Biochemist: How does a nanobody grip a mostly helical surface crowded with aspartate, glutamate and arginine, charged residues that are already comfortable in water? The target is a resolvase HTH domain-containing protein from Nocardia, possibly just one domain of it.

Its sequence is: MVNAYRGGTSTNQLCERYGLSKGGLLKILQEHGVQMRNQPMTEEEIDRAERLYGEGQSLNAVARTVGKAKGSVWKALRERGIDMR

The starting nanobody is: QVQLQESGGGLVQPGGSLRLSCAASGSTENFHRMGWYRQTPGNQRELVATITSSGRTYYADSLKGRFTISRENAENTVYLQMNSLKPEDTAIYYCKYGSFDAYGRYDLYWGQGTQVTVSS

A model of the two together, with the target as the first chain:
């Protein structure tokens, strides 16, 4: 499983192959120190982004602080119902 | 500094109704926003509805007017009235509370969640 992921197998394919939920797969990969490709923002990352943005930081500054693409941060905050400036 | 007490979840048949409650206690003087979010396994928390200190409400587009958020007068309690429930509404529903502290920082608090299950 870990070797297949490192070799480029998608998380969707691994979930199907091994009968795992996405969360179960991600837990196993994280336990093995694997860096994830194209991973969505975690709930904690979104919370941090919401706090920083709510305090008045720019979207660019928030994105740099949480280490995510600006577009990903924008989408996550909008999906939480945050009024975007 | 803020504690959230959620209630009202449970098992209900399709087409039924539930009313969720979330009471906020503690340091609530700087209340800014409360709301409801829901989560299914493998997904991020999804907006359901929010209400601001000024009474402005916001709903997820996908709910088609089946859910109503309300707040009791100056109390720190919000309600989510859920009507015409469908199996796809099955999720853990979380209350969220947002406020500014004395230093201008924005604090977020999440409830522990209440399970809503819509099944025949």
């Amino acid at each position: 499983m870990v070797n297949a992921y490192r070799g480029g197998t998608s998380t969707n394919q691994l979930c199907e192959r091994y009968g795992l939920s996405k969360g179960g797969l991600l837990k196993i990969l994280q336990e093995h120190g694997v860096q994830m490709r194209n991973q969505p923002m975690t709930e904690e990352e979104i919370d941090r982004a919401e706090r920083l943005y709510g305090e008045g930081q720019s979207l660019n500054a928030v994105a740099r602080t949480v280490g995510k693409a600006k577009g990903s941060v924008w989408k996550a905050l909008r999906e939480r119902g945050i009024d975007m400036r | 500094q803020v504690q959230l007490q959620e209630s009202g979840g449970g098992l209900v048949q399709p087409g039924g109704s539930l009313r969720l409650s979330c009471a906020a206690s503690g340091s609530t003087e700087n209340f800014h926003r409360m709301g409801w979010y829901r989560q299914t396994p493998g997904n991020q928390r999804e907006l359901v509805a929010t209400i601001t200190s000024s009474g402005r409400t916001y709903y997820a587009d996908s709910l088609k007017g089946r859910f109503t958020i309300s707040r009791e007068n100056a109390e720190n309690t919000v309600y989510l009235q859920m009507n015409s429930l469908k199996p796809e509404d099955t999720a853990i529903y979380y209350c969220k509370y947002g406020s500014f502290d004395a230093y201008g920082r924005y604090d977020l608090y999440w409830g522990q969640g209440t399970q809503v299950t819509v099944s025949s």

Structural biologist: Burying charged groups is costly unless they find polar partners, although their carbon stems offer some packing surface. At the start, the binder's CDR3 lies along the target helix running through Asp47, Glu50, Arg51, Gly54 and Glu55, while framework residues reach target Met41, Glu43, Asp47 and Arg80. Numbering is sequential along each chain, with no antibody scheme. Every structure and binding change here is a computed prediction, not a measurement.

Biochemist: Rate leucine in place of the binder's Arg105, together with isoleucine in place of Leu108, as positive, negative or null for affinity.

Structural biologist: Negative, the prediction says. Arg105 originally rests against target Glu55, and Leu108 against target Asp47, Glu50 and Arg51. The variant cannot be placed reliably, so its contacts are unknown, and neither substitution can be blamed alone. The starting design remains the current lead.

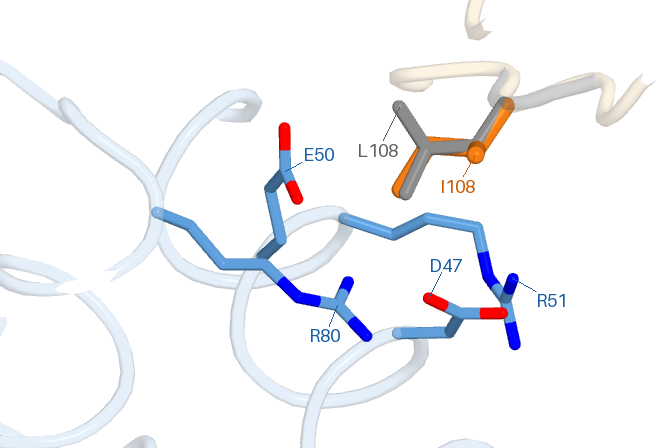
Isoleucine (orange) in place of Leu108 (gray), laid onto the earlier pose, with target Asp47, Glu50, Arg51 and Arg80 in blue. The close-ups each come from a single predicted structure, whose polar contacts are dashed; the description keeps to bonds found in a majority of the models.

Biochemist: Say what arginine in place of Tyr106 does to the interaction.

Structural biologist: It greatly loosens the predicted interaction. Tyr106 lies across target Arg51, Gly54 and Glu55, and its backbone hydrogen-bonds to Glu55. Arginine yields no dependable arrangement. Glycine leaves room on a helix for a flat ring, so I suspect that fit is lost, perhaps with added repulsion from Arg51.

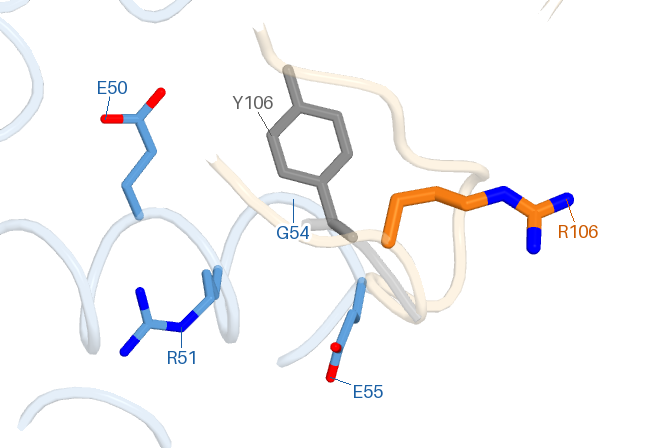
Arginine in place of Tyr106, laid onto the earlier pose beside target Glu50, Arg51, Gly54 and Glu55.

Biochemist: Does binding rise with lysine in place of Leu108?

Structural biologist: No, it is predicted to fall, and the binder's position becomes uncertain. Target Asp47 and Glu50 might seem to invite a positive charge, but Arg51 adjoins them, and leucine probably suits the carbon portions of these side chains better.

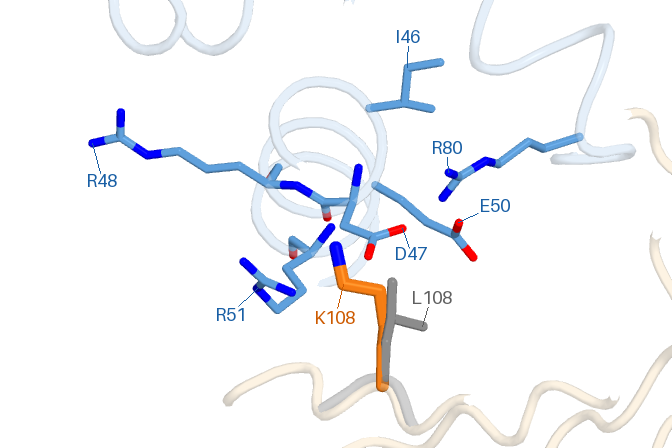
Lysine in place of Leu108, overlaid on the earlier pose near target Asp47, Glu50 and Arg51.

Biochemist: Is binding lower or higher with glutamate in place of Phe100?

Structural biologist: Lower, as modelled. Phe100 touches target Gly54, whereas the glutamate variant has no clear placement. A carboxylate may be unwelcome so near target Glu55.

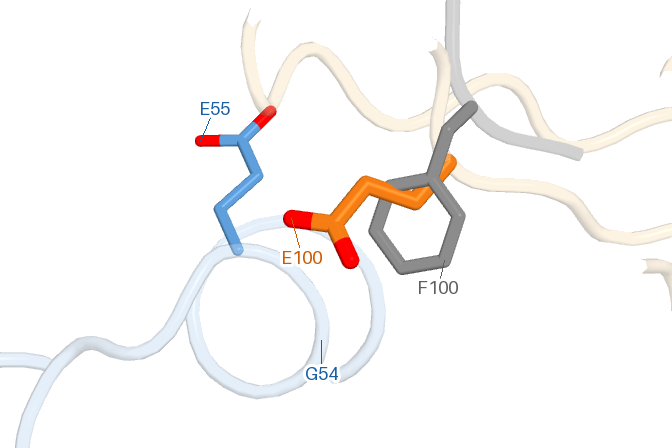
Glutamate in place of Phe100, overlaid on the earlier pose with target Gly54 and Glu55.

Biochemist: How do you rate asparagine in place of Leu108 for affinity?

Structural biologist: Negative, by prediction, with no trustworthy complex to inspect. Asparagine is close to leucine in size but polar, which suggests that the patch formed by target Asp47, Glu50 and Arg51 prefers a hydrocarbon neighbour.

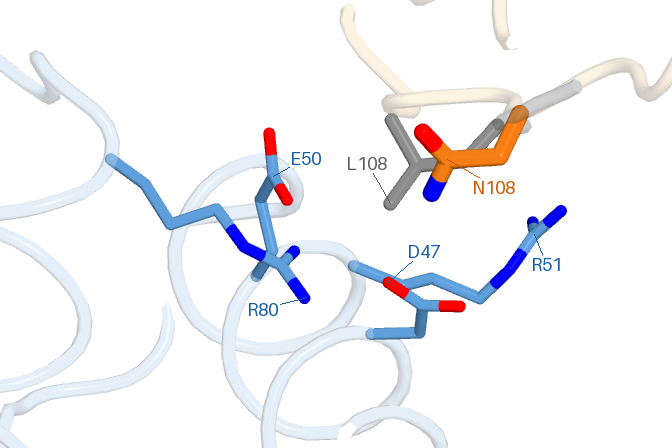
Asparagine in place of Leu108, with target Asp47, Glu50, Arg51 and Arg80.

Biochemist: What do alanine in place of Gly104 and tryptophan in place of Tyr106 do to the interaction?

Structural biologist: They loosen it in the prediction and leave the geometry unresolved. Gly104 only grazes target Glu55, while Tyr106 packs broadly on that helix. The larger ring may fit poorly, or alanine may restrict the loop; this round cannot separate the two.

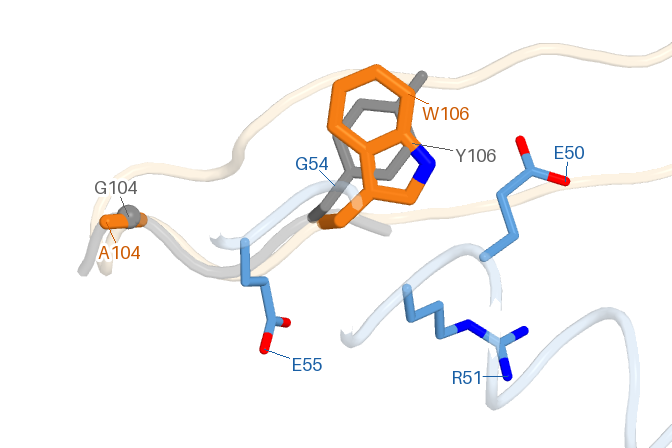
Tryptophan in place of Tyr106 and alanine in place of Gly104, with target Glu50, Arg51, Gly54 and Glu55.

Biochemist: Determine whether binding rises with leucine in place of Tyr106 and tyrosine in place of Leu108.

Structural biologist: No, computed binding falls. The swap preserves composition, yet no convincing arrangement replaces the old packing between target Asp47 and Glu55. Apparently it matters where the ring and the branched chain each sit. The starting design still leads.

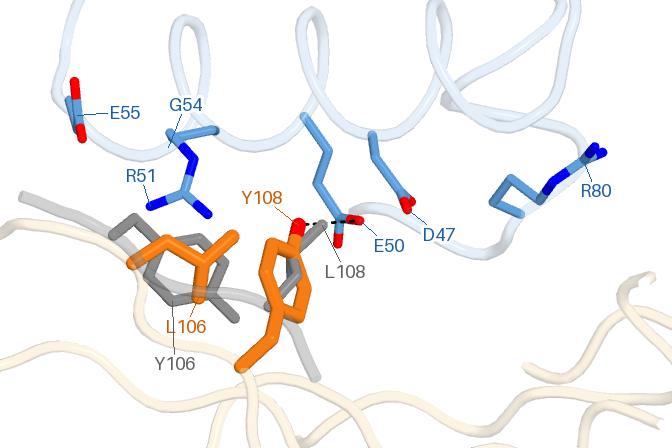
Leucine in place of Tyr106 and tyrosine in place of Leu108, with target Asp47, Glu50, Arg51 and Glu55.

Biochemist: Is binding lower or higher with methionine in place of Tyr58?

Structural biologist: Higher, by prediction, so this becomes the current lead. Both residues, in CDR2, sit against Gly81 in a target loop, and the binder's Arg33 loses its hydrogen bond to that glycine's backbone. Flexible methionine may settle there more easily, but the contacts do not explain the gain.

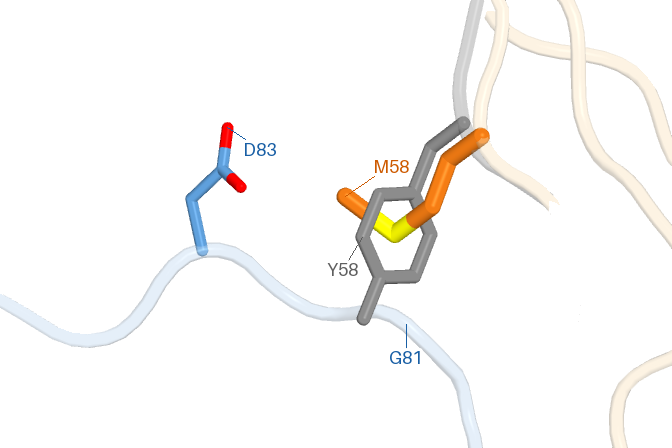
Methionine in place of Tyr58, with target Gly81 and Asp83.

Biochemist: Rate histidine in place of Tyr106 for affinity.

Structural biologist: Strongly negative, as computed. In the current lead, Tyr106 also packs against target Glu50 and hydrogen-bonds to it. Histidine gives no reliable binding mode; its smaller ring probably cannot both cover the helix and reach that carboxylate.

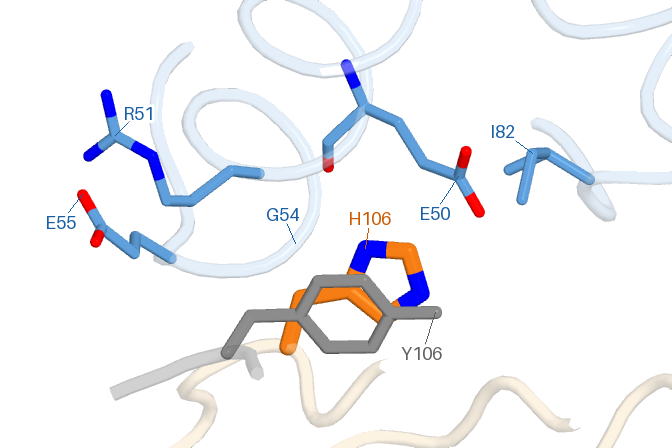
Histidine in place of Tyr106, with target Glu50, Arg51, Gly54 and Glu55.

Biochemist: Say what proline in place of Leu108 does to the interaction.

Structural biologist: It sharply loosens the modelled interaction, leaving the binder without a settled position. Proline likely surrenders leucine's reach toward target Asp47, Glu50 and Arg51, and its constrained backbone may also distort CDR3.

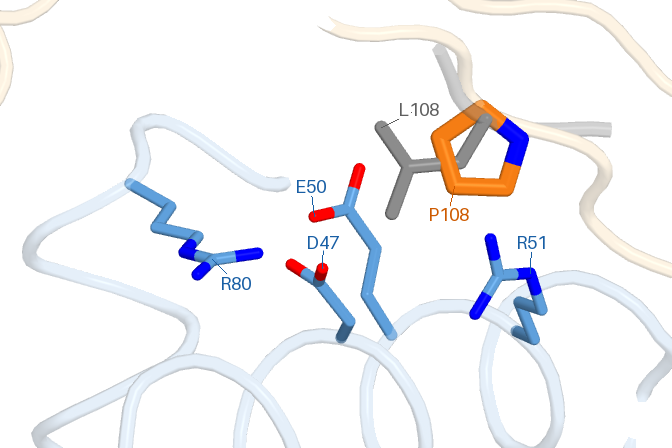
Proline in place of Leu108, laid onto the earlier pose near target Asp47, Glu50, Arg51 and Arg80.

Biochemist: Does binding rise with leucine in place of Phe100?

Structural biologist: Yes, it is predicted to rise, and Leu100 joins Met58 in the current lead. The contact shifts from target Gly54 to Glu55. Since glutamate fares worse here, a smaller side chain that stays nonpolar may be what helps.

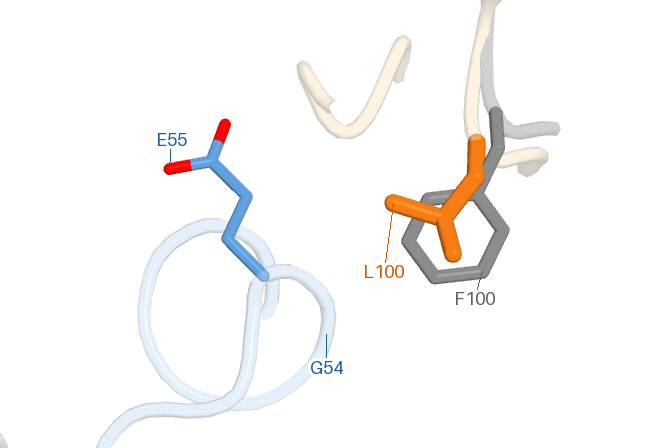
Leucine in place of Phe100, with target Gly54 and Glu55.

Biochemist: Is binding lower or higher with threonine in place of Met58?

Structural biologist: Neither; predicted binding is essentially the same, and methionine stays. Threonine gives up the contact with target Gly81 and finds no lasting replacement. That contact seems dispensable, so the earlier gain may owe more to removing tyrosine than to adding methionine.

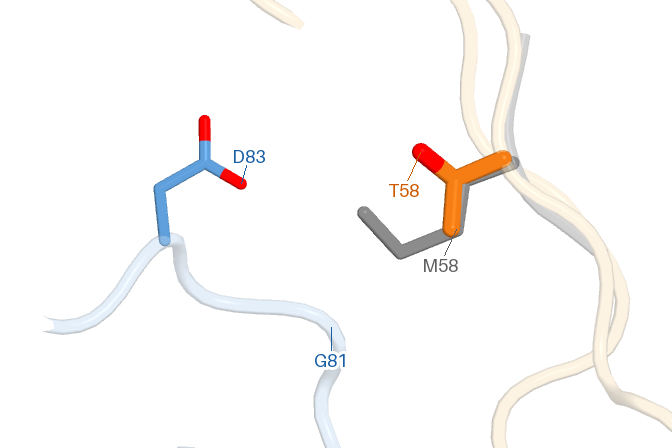
Threonine in place of Met58, with target Gly81 and Asp83.

Biochemist: Rate lysine in place of Tyr106, combined with tyrosine in place of Leu108.

Structural biologist: Strongly negative for predicted affinity. In the current lead, these residues cover the target helix from Asp47 to Glu55, with Leu108 now also making a backbone hydrogen bond to Arg51. The variant's contacts cannot be read with confidence. Both replacements plausibly disturb that packing, in unknown shares.

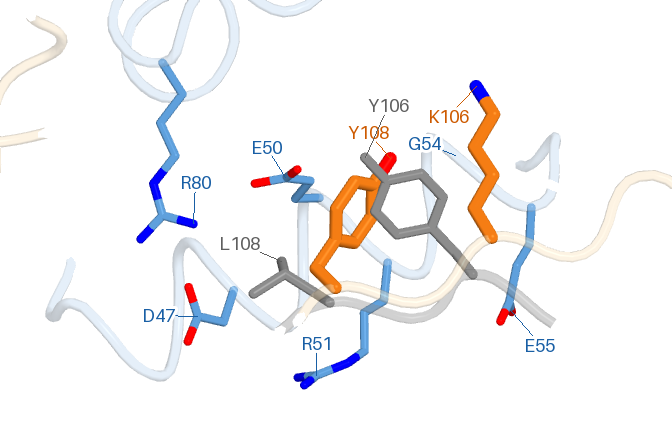
Lysine in place of Tyr106 and tyrosine in place of Leu108, overlaid on the earlier pose with target Asp47, Glu50, Arg51 and Glu55.

Biochemist: What do threonine in place of Arg33 and threonine in place of Gly98 do to the interaction?

Structural biologist: They tighten it, as modelled, and both enter the current lead. Position 33, in CDR1, loses its salt bridge to target Asp83 and keeps no steady contact. Position 98, in CDR3, goes from no regular contact to brushing target Glu50, while the binder's Leu100 stops packing against target Glu55. These contacts do not account for the gain. Threonine might steady CDR3 better than glycine, but neither substitution is tested alone.

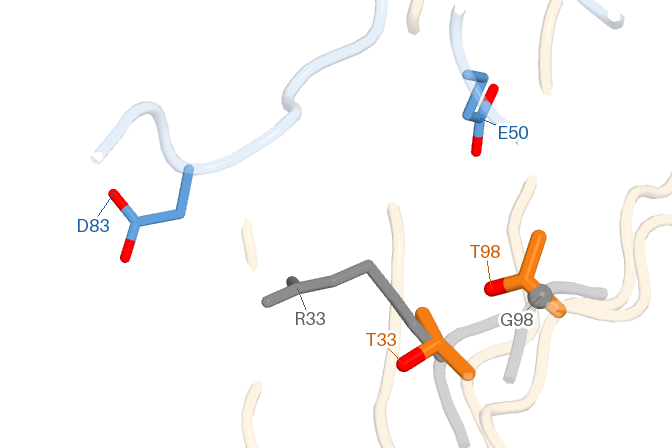
Threonines in place of Arg33 and Gly98, with target Glu50 and Asp83.

Biochemist: Determine whether binding rises with glutamate in place of Arg105 and isoleucine in place of Tyr106.

Structural biologist: No, it falls steeply in the prediction, and no credible complex emerges. Arg105 only skims target Glu55 by now, but glutamate could repel it. Isoleucine lacks both tyrosine's ring and a side-chain donor for target Glu50. Either change could contribute.

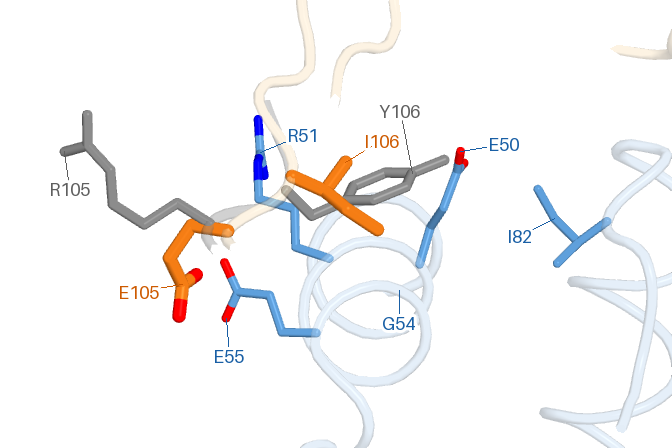
Glutamate in place of Arg105 and isoleucine in place of Tyr106, laid onto the earlier pose with target Glu50, Arg51, Gly54 and Glu55.

Biochemist: Is binding lower or higher with tyrosine in place of Lys96?

Structural biologist: Much lower, by prediction. Lys96, at the base of CDR3, forms a salt bridge with target Glu50 despite the nearby positive charge of target Arg80. With tyrosine the placement is doubtful. Losing the charge pair, or adding bulk, probably outweighs any relief from repulsion.

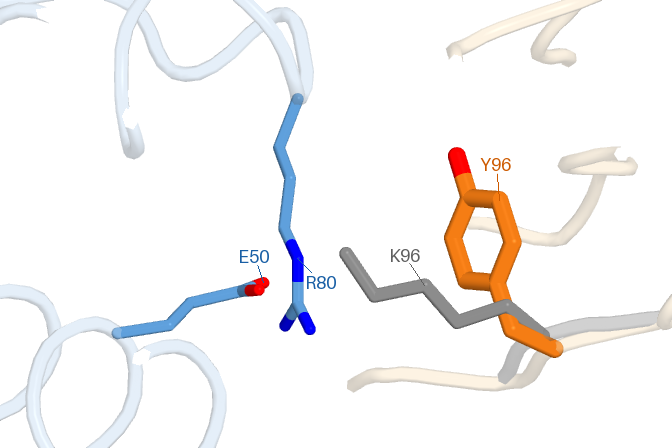
Tyrosine in place of Lys96, overlaid on the earlier pose with target Glu50 and Arg80.

Biochemist: Rate arginine in place of Lys96, along with serine in place of Gly104.

Structural biologist: Negative for computed affinity, so the current lead stands. Arginine keeps the salt bridge to target Glu50 and remains near target Arg80, while serine, like glycine, just grazes target Glu55. However, the binder's Leu108 loses its packing against target Arg51. Either larger residue might nudge the loop out of position.

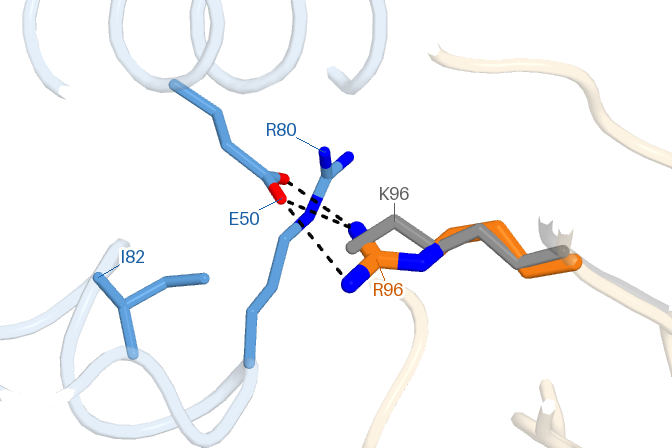
Arginine in place of Lys96, with target Glu50, Arg80 and Ile82.

Biochemist: Which design comes out best overall?

Structural biologist: The one carrying Thr33, Met58, Thr98 and Leu100. It is predicted to bind far better than the start, with a confidently modelled interface.

Its sequence is: QVQLQESGGGLVQPGGSLRLSCAASGSTENFHTMGWYRQTPGNQRELVATITSSGRTMYADSLKGRFTISRENAENTVYLQMNSLKPEDTAIYYCKYTSLDAYGRYDLYWGQGTQVTVSS

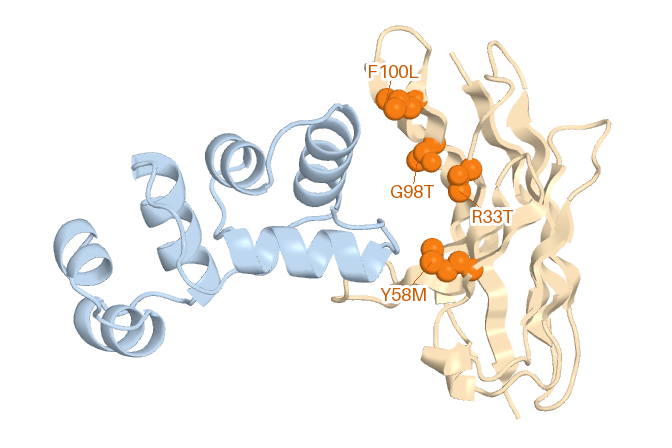
The whole final complex, with the target pale blue, the binder pale orange and the side chains that differ from the start as orange spheres.

Biochemist: What does this target want from a binder?

Structural biologist: The predictions favor close packing along its charged helix, with polar partners for target Glu50. On the binder, that means tyrosine at 106 to cover the helix and hydrogen-bond to Glu50, leucine at 108 for nonpolar packing, and lysine at 96 for the salt bridge. The framework adds hydrogen bonds from Tyr37, Gln44, Arg45 and Trp110 to target Arg80, Met41, Glu43 and Asp47, respectively, though no round tests them.

The predicted gains lie around that core: methionine or threonine at binder position 58, leucine at 100, and threonines at 33 and 98 taken together. The predictions disfavor replacing Tyr106, even with another ring such as histidine, and putting lysine, asparagine or proline at 108, glutamate at 100 or tyrosine at 96. Despite all the carboxylates on this helix, they favor keeping well-fitted packing residues over trading them for positive charges.